# Side-chain swaps in a nanobody designed against a phosphohistidine phosphatase

The target was a phosphohistidine phosphatase from Aurantimonadaceae.

Target sequence: MSSSAPGRLLLLRHAHSSWALPGQRDHERPLDDRGRREALSIGSIFRDTGLEIDGIVTSSAVRAQETLAAFKDALGLDAPTMISDDLYALGPEAYLAAARRSGARSLLLVGHNPMAEDVVSALAPDGDAKALAVLKAGFPTAGLAVIEFDGPLAGIGPASGRLAAFHVPGPG

Starting nanobody, numbered sequentially along its chain: QLQLVESGGGLVQAGGSMRLSCAASGSSDTYGSGWHRQAPGKQRELVAAIGLRSERYDDSVKGRFTISRDNTKNTVYLQMNSLKVEDTAVYYCARFVFTTPPKTYWGQGTQVTVSS

Modelled complex:
């Protein structure tokens, strides 16, 4: 039964985005050229880890969906994907709820700061020293935090995970 | 149990400034704070959020509003400059507490009215 297997949470902050056009809503703001390069870069970096992803929940913001598209393209990833207005509009509790109800073993969330920083800090105050140092300096655009748990994602709570890695996109 | 008290609202002329405050009492376990607003007949929308190391602003207020925190006073602030009539709304402070289950606490709301 895979529901008892140790869970993994991958939290990706959307990549760099352009200025909104006159009359354009924040939700519709797209990636810029830097952001597209960042998203491809982080996808390639993650591919080289050999870790799998078996579920995806992304913020409905255009910049988050574009980040995911480039990330998937770099990986050749084909996993069930859900688009969530809650990851755009609500606070950290929406991220935790998505993880708990996902049914995934290795879940990717694509979202926004400060929620991404807050969720990682709450779940994984301990872990790999280099990863913790990256988090302490801030969660950059297209940054990817990797949290490992002893139990399934349905049971995650405060300080229940270990920050195993924190990947950042290449300089370009 | 966390209790949030907003203050600082009121009437202001367009182009003016106002500072909202959100003092908390009770729990100290907060992982995110923010300000939302609700204009008449509209849904509540995020205005600004402040986490451990970063901030986020809605595009409509970016460059005009600043969220900040004073942990010694357990208080979150929203500095609002260059106010516009469209900023008129009830402003709500929110705090996320990671408990089981996780919960967002809301203040009572404070009215901000911007006159032309």
């Amino acid at each position: 039964m895979s529901s008892s297997a140790p869970g993994r949470l991958l939290l990706l902050r959307h990549a760099h985005s352009s200025w909104a056009l006159p009359g354009q809503r924040d939700h519709e703001r797209p990636l810029d050229d830097r952001g597209r390069r960042e998203a491809l870069s982080i996808g390639s970096i993650f591919r080289d880890t050999g870790l799998e992803i078996d579920g995806i929940v992304t913020s409905s913001a255009v910049r988050a969906q574009e980040t995911l598209a480039a990330f998937k393209d770099a990986l050749g990833l084909d996993a069930p994907t859900m688009i969530s207005d809650d990851l755009y509009a609500l606070g950290p509790e929406a991220y935790l709820a998505a993880a708990r109800r996902s049914g995934a073993r290795s879940l990717l969330l694509v979202g926004h700061n400060p929620m991404a920083e807050d969720v990682v800090s709450a779940l994984a105050p301990d872990g790999d020293a280099k990863a913790l140092a990256v988090l302490k300096a801030g969660f950059p655009t297209a940054g990817l935090a990797v949290i490992e748990f002893d139990g399934p994602l349905a049971g995650i709570g405060p300080a229940s995970g270990r920050l195993a890695a924190f990947h950042v996109p290449g300089p370009g | 149990q966390l209790q949030l008290v907003e203050s600082g609202g009121g009437l202001v002329q367009a182009g003016g400034s106002m500072r909202l405050s959100c003092a908390a009492s009770g729990s100290s376990d907060t992982y995110g704070s923010g300000w939302h607003r609700q204009a008449p007949g509209k849904q509540r929308e995020l205005v600004a959020a402040i986490g451990l190391r970063s901030e986020r602003y809605d595009d409509s207020v970016k460059g005009r509003f600043t969220i900040s925190r004073d942990n010694t006073k357990n208080t979150v602030y929203l500095q609002m400059n260059s106010l516009k009539v469209e900023d008129t709304a009830v402003y709500y402070c929110a705090r996320f507490v990671f408990t089981t289950p996780p919960k967002t606490y809301w203040g009572q709301g404070t009215q901000v009215t911007v006159s032309s």

Every structure and outcome here reflects a computer prediction of the interface, and none was measured in a laboratory.

1. Ala49Asn + Phe96Lys was predicted to bind far worse than the starting design. In the start, the binder's CDR2 residue Ala49 rested against target Pro114, while Phe96 in CDR3 lay against target Pro92, Glu93 and Leu96. The variant could not be placed reliably, so its contacts were unknown. Lysine probably suited the largely nonpolar patch poorly despite the nearby glutamate, though the asparagine may also have contributed. The start remained the running best.

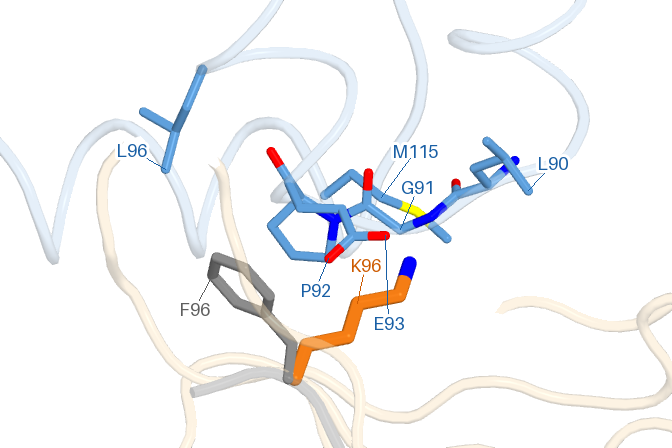
Phe96Lys laid onto the earlier design's pose, with the old side chain gray, the new one orange and target residues, including Pro92, Glu93 and Leu96, blue. Here and below, any dashes link polar atoms that lie close in one sampled model; the discussion ignores those that don't recur across predictions.

2. With Ala49Tyr + Pro102Tyr, predicted binding was essentially unchanged. Binder Tyr49 kept the contact with target Pro114, reached Pro92 and Met115, and hydrogen-bonded to Asp118. In CDR3, Tyr102 retained proline's contact with target Leu96, lost Arg100 and bonded to the Glu93 backbone. Elsewhere, binder Arg53 gained a salt bridge to target Glu117, but binder Ser54 lost its hydrogen bond to that residue, and binder Asp59 its salt bridge to target Arg29. Gains and losses apparently cancelled, and neither swap was kept.

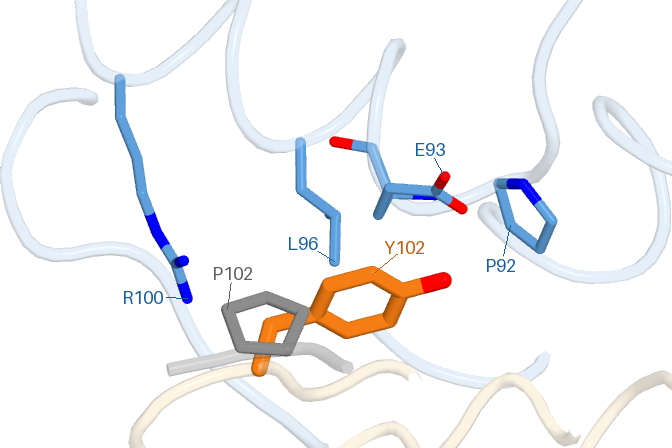
Pro102Tyr beside target Pro92, Glu93, Leu96 and Arg100.

3. Asp58Asn + Phe98Val scored below the running best and was set aside. Asp58 in CDR2 had made no consistent contact, whereas Phe98 in CDR3 had spanned a hydrophobic patch formed by target Leu96, Ala122, Leu123, Gly157 and Pro158. No dependable arrangement emerged for the variant. Valine was plausibly too short to cover that surface, although its effect could not be separated from the loss of charge at binder position 58.

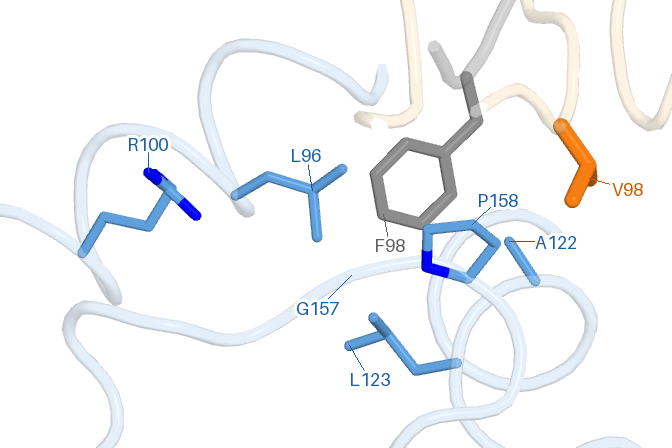
Phe98Val among target Leu96, Ala122, Leu123, Gly157 and Pro158.

4. Arg53Asn + Phe96Met was predicted to diminish binding sharply, so the start stayed in place. Arg53 in CDR2 had stretched along target Leu135 and Lys136 and hydrogen-bonded to the Leu135 backbone. The variant's position on the target was uncertain. Asparagine may have lacked the reach for those contacts, and methionine, though hydrophobic, may have been a poor substitute for a flat, rigid ring against target Pro92 and Leu96.

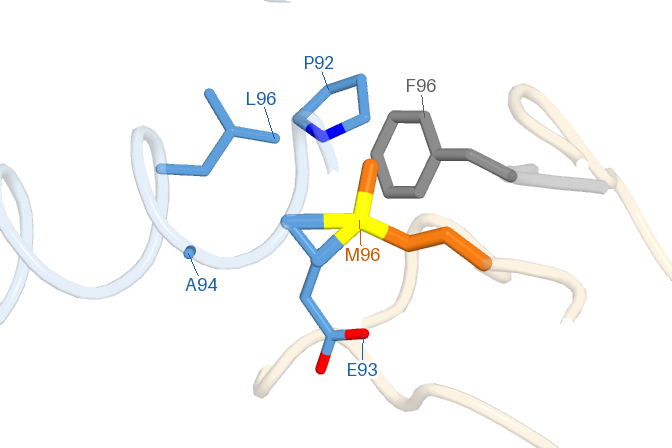
Phe96Met with target Pro92, Glu93, Ala94 and Leu96.

5. For Arg56Thr + Phe98Leu, predicted binding was greatly reduced. Arg56 in CDR2 had sat near the like charge of target Arg63, but it had also leaned on target His112 and hydrogen-bonded to the Tyr88 backbone. With no trustworthy pose for the variant, the cause could only be inferred. Removing the repulsion may have sacrificed useful contacts, and leucine may have covered less of the hydrophobic patch than phenylalanine. Both swaps were dropped.

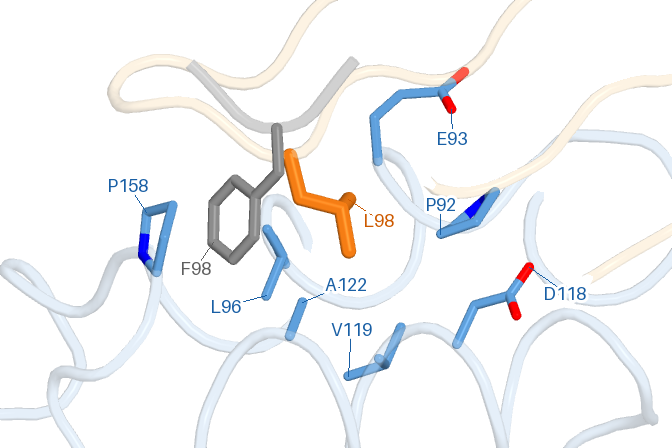
Phe98Leu near target Pro92, Leu96, Val119, Ala122 and Pro158.

6. Tyr31Ile + Glu55Thr scored far above the start and became the running best. Tyr31 in CDR1 had rested on target Ala122, while isoleucine only grazed Ala122 and Asp118. Glu55 in CDR2 had lacked a stable partner, and threonine just brushed target Pro114. Binder Asp58 also came near the like charge of target Asp26. These contacts did not explain the gain. Shedding a bulky ring, or a negative charge near the target's acidic Glu117 and Asp118, might have helped.

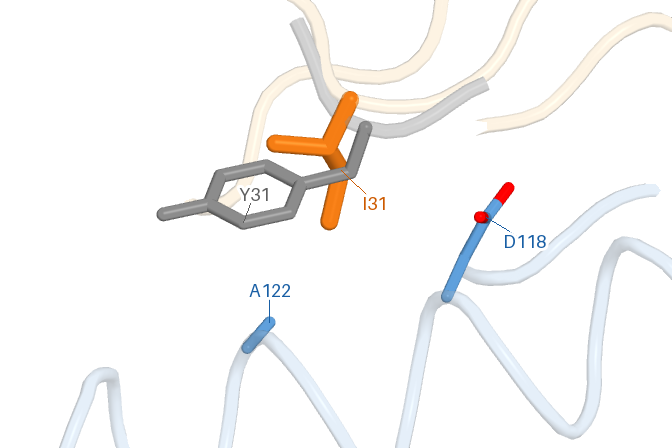
Tyr31Ile next to target Asp118 and Ala122.

7. Ser54Thr + Thr100Asn was predicted to bind much worse than the new running best and was discarded. Ser54 in CDR2 had hydrogen-bonded to target Glu117, while Thr100 in CDR3 had scarcely reached target Pro158. The prediction did not settle on a pose. Threonine retains a hydroxyl, but its added methyl group may have crowded a close-fitting site. A cost from the asparagine could not be excluded.

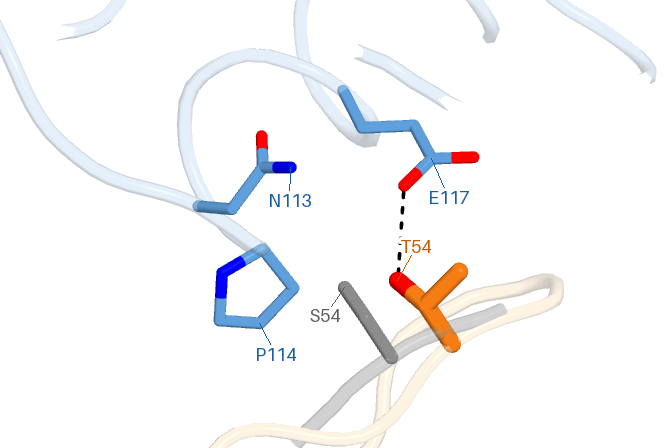
Ser54Thr alongside target Asn113, Pro114 and Glu117.

8. Pro102Gly + Lys103Arg was predicted to boost binding strongly, and both CDR3 swaps were carried forward. Glycine gave up proline's contact with target Leu96 and only skimmed Glu93, as did both the old and new residues at binder position 103. The gains appeared elsewhere: the backbone of binder Pro101 hydrogen-bonded to target Arg100, and framework Asp59 met target Ala20. Glycine allows backbone shapes that proline forbids, so the loop may have settled more comfortably, but neither swap was tested alone.

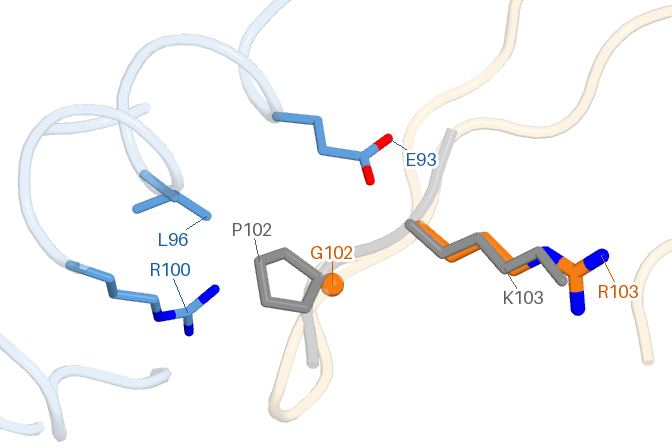
Pro102Gly + Lys103Arg with target Glu93, Leu96 and Arg100.

9. Leu52Ile + Thr104Asn scored far below the running best and was not kept. In CDR2, Ile52 preserved leucine's backbone hydrogen bond to target Asp118 and added packing there. Thr104 in CDR3 had bonded to target Glu93 through both backbone and side chain, whereas asparagine lay against it with only the side-chain bond. The recently gained contacts with target Arg100 and Ala20 also vanished. A loosened CDR3 anchor was one plausible cause, although isoleucine's branching could also have mattered.

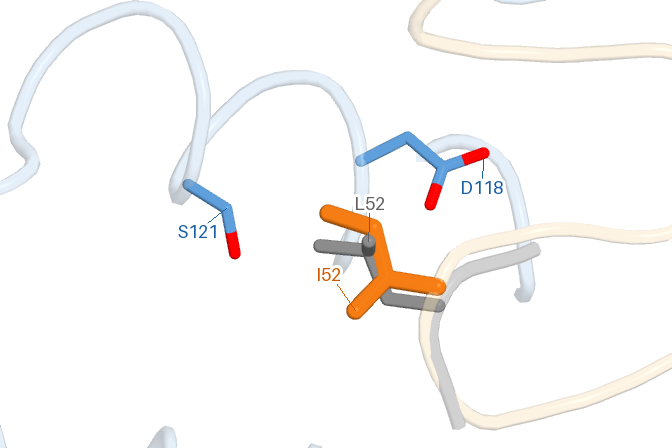
Leu52Ile beside target Asp118 and Ser121.

10. Arg53Trp + Thr99Trp left predicted binding severely reduced, and the running best stood. In that design, binder Arg53 formed a salt bridge with target Glu117 and lay against Lys136, while Thr99 in CDR3 made only glancing contact with target Pro158. The variant had no reliable placement. Tryptophan could not supply the positive charge, and two large rings may have been hard to accommodate.

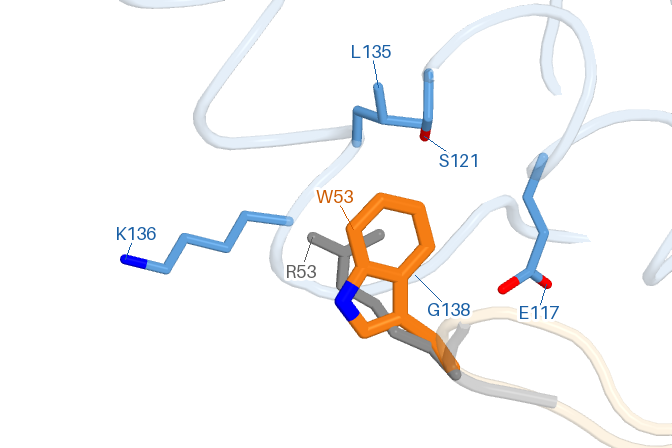
Arg53Trp near target Glu117, Ser121, Leu135 and Lys136.

11. Ser54Thr + Phe96Tyr was predicted to bind far worse and was rejected. Binder Ser54 had bonded to target Glu117, and binder Phe96 had covered target Pro92, Glu93 and Leu96. The new contacts were too uncertain to read. Threonine had now appeared at position 54 in two poorly scoring variants, which cast suspicion on it without isolating it. Tyrosine may also have brought a hydroxyl into a spot where it lacked a partner.

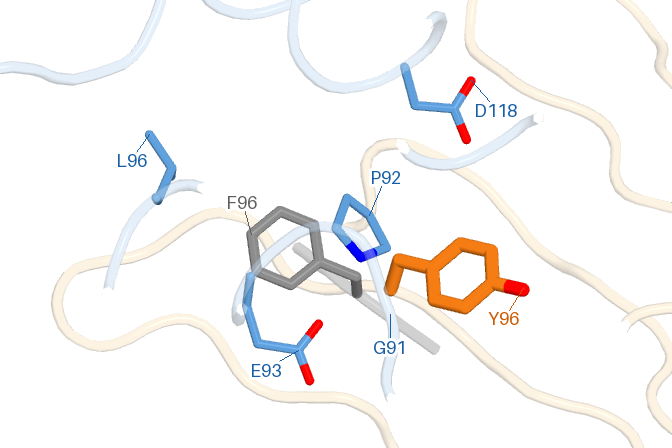
Phe96Tyr among target Gly91, Pro92, Glu93, Leu96 and Asp118.

12. With Gly32Thr + Pro101Asp, predicted binding improved, making this variant the running best. Gly32 in CDR1 had hardly met target Asp118, but threonine hydrogen-bonded to it and nestled against target Pro92, a natural fit for a side chain with both a hydroxyl and a methyl group. In CDR3, Asp101 kept proline's backbone bond to target Arg100 without forming a salt bridge. The new contacts pointed toward the threonine, though a negative charge near that arginine may also have helped.

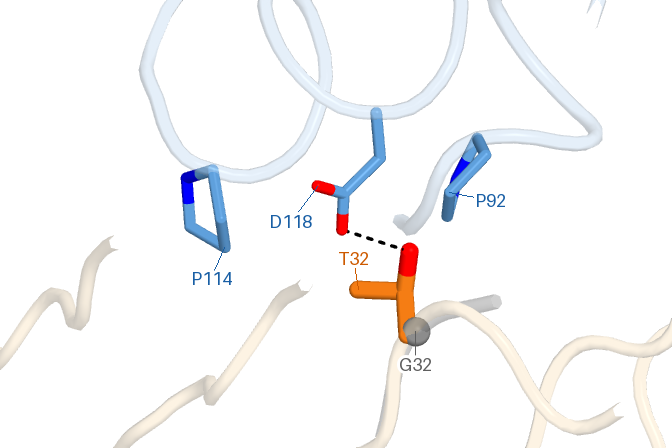
Gly32Thr with target Pro92, Pro114 and Asp118.

13. Ser54Gly + Phe96Trp was predicted to diminish binding greatly and went no further. Glycine lost serine's hydrogen bond to target Glu117 and merely brushed Pro114. Tryptophan stayed on target Pro92 and Glu93 but exchanged Leu96 for Asp118 and Val119. Hydrogen bonds from binder Arg56, Asp59 and Thr104 to target Tyr88, Asp26 and Glu93, respectively, also disappeared. Such scattered losses suggested that the larger ring, the missing hydroxyl or both had shifted the binder.

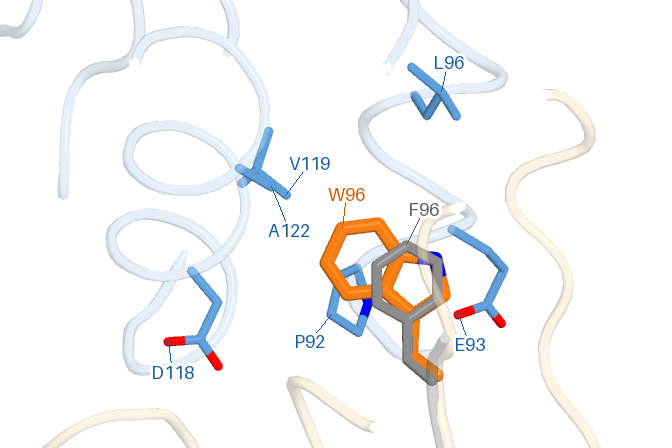
Phe96Trp amid target Pro92, Glu93, Leu96, Asp118 and Val119.

14. Ala49Val + Ser54Ile scored far below the running best, and neither swap was retained. Binder Ala49 had touched target Pro114 and binder Ser54 had bonded to target Glu117, but the variant yielded no credible pose. Isoleucine's side chain could not make that bond. Since position 49 had accepted tyrosine in an earlier pair, losing the serine seemed the likelier cause, although branched valine may have carried its own cost.

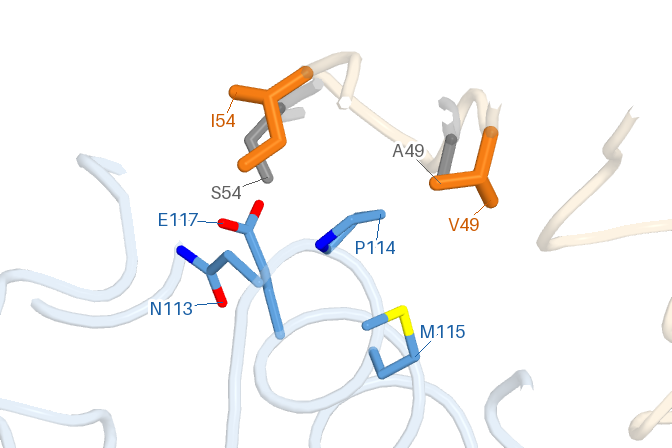
Ala49Val + Ser54Ile beside target Asn113, Pro114, Met115 and Glu117.

15. Thr99Phe + Gly102Phe was predicted to bind much worse, leaving the running best as it was. Binder Phe99 lost threonine's faint contact with target Pro158 and found no lasting replacement. Binder Phe102, where glycine had only grazed the surface, spread across target Leu96, Leu123, Gly157 and Pro158. Binder Phe98 meanwhile lost target Leu123, suggesting that the rings competed for one patch. Binder Asp101 gained a salt bridge to target Arg100, but binder Asp58 and Asp59 lost interactions with target Asp26.

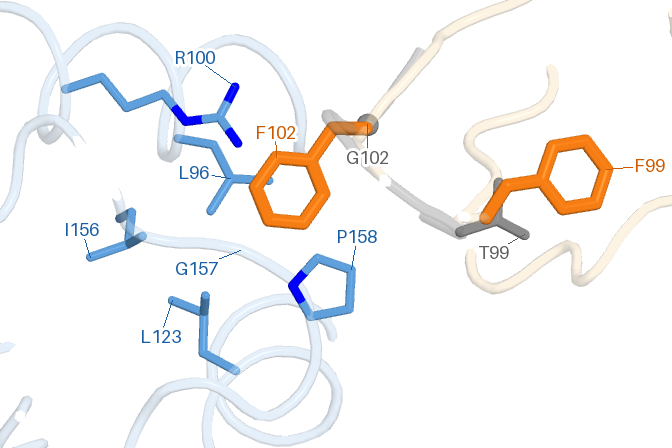
Thr99Phe + Gly102Phe near target Leu96, Arg100, Leu123, Gly157 and Pro158.

16. For Arg53Phe + Thr104His, predicted binding was sharply reduced, and the pair was dropped. Binder Arg53 had hydrogen-bonded to target Ser121 and touched Lys136, whereas phenylalanine simply lay against target Glu117. Binder His104 kept the backbone bond to target Glu93 but replaced threonine's side-chain bond with packing. Binder Thr100 gained a backbone bond to target Arg100, while binder Asp59 lost one to target Asp26. Rings seemed poor replacements for well-placed hydrogen-bond donors on this acidic surface.

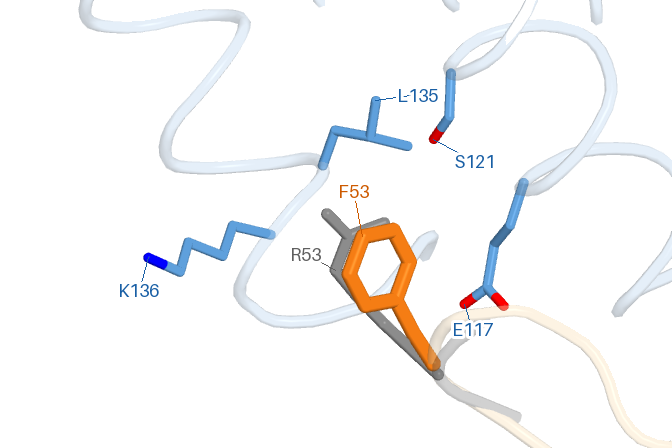
Arg53Phe with target Glu117, Ser121, Leu135 and Lys136.

The best design overall was variant 12, which carried Tyr31Ile + Gly32Thr + Glu55Thr + Pro101Asp + Pro102Gly + Lys103Arg. It was predicted to bind far better than the start, with a confidently modelled interface.

Final sequence: QLQLVESGGGLVQAGGSMRLSCAASGSSDTITSGWHRQAPGKQRELVAAIGLRSTRYDDSVKGRFTISRDNTKNTVYLQMNSLKVEDTAVYYCARFVFTTDGRTYWGQGTQVTVSS

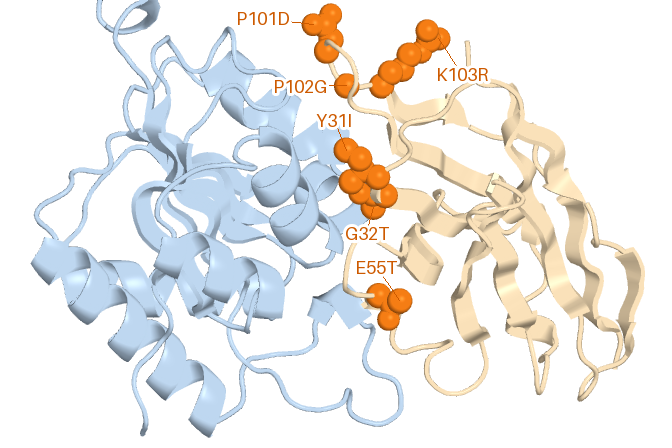
The whole final complex, with the target pale blue, the binder pale orange and the side chains that differ from the start as orange spheres.

Against this target, the predictions favored a binder with phenylalanines at positions 96 and 98, covering the nonpolar surface around target Pro92, Leu96, Leu123 and Pro158. Around them, they favored small hydroxyl-bearing side chains facing acids: binder Thr32, Ser54 and Thr104 paired with target Asp118, Glu117 and Glu93, respectively. The binder's long Arg53 and Arg56 reached target Ser121 and Tyr88, its Leu52 backbone held target Asp118, and its Asp59 formed a salt bridge with target Arg29. The preferred binder also had Ile31 with Thr55, Gly102 with Arg103, and Asp101 with Thr32.

The predictions argued against variants that replaced either phenylalanine, altered binder Ser54 or Thr104, gave up either CDR2 arginine, or crowded extra rings around binder Phe98. Even conservative pairs of swaps could score poorly, and added contacts brought no predicted benefit when established hydrogen bonds were lost. Because every swap came with a partner, these preferences were firmer for the pairs than for any single residue.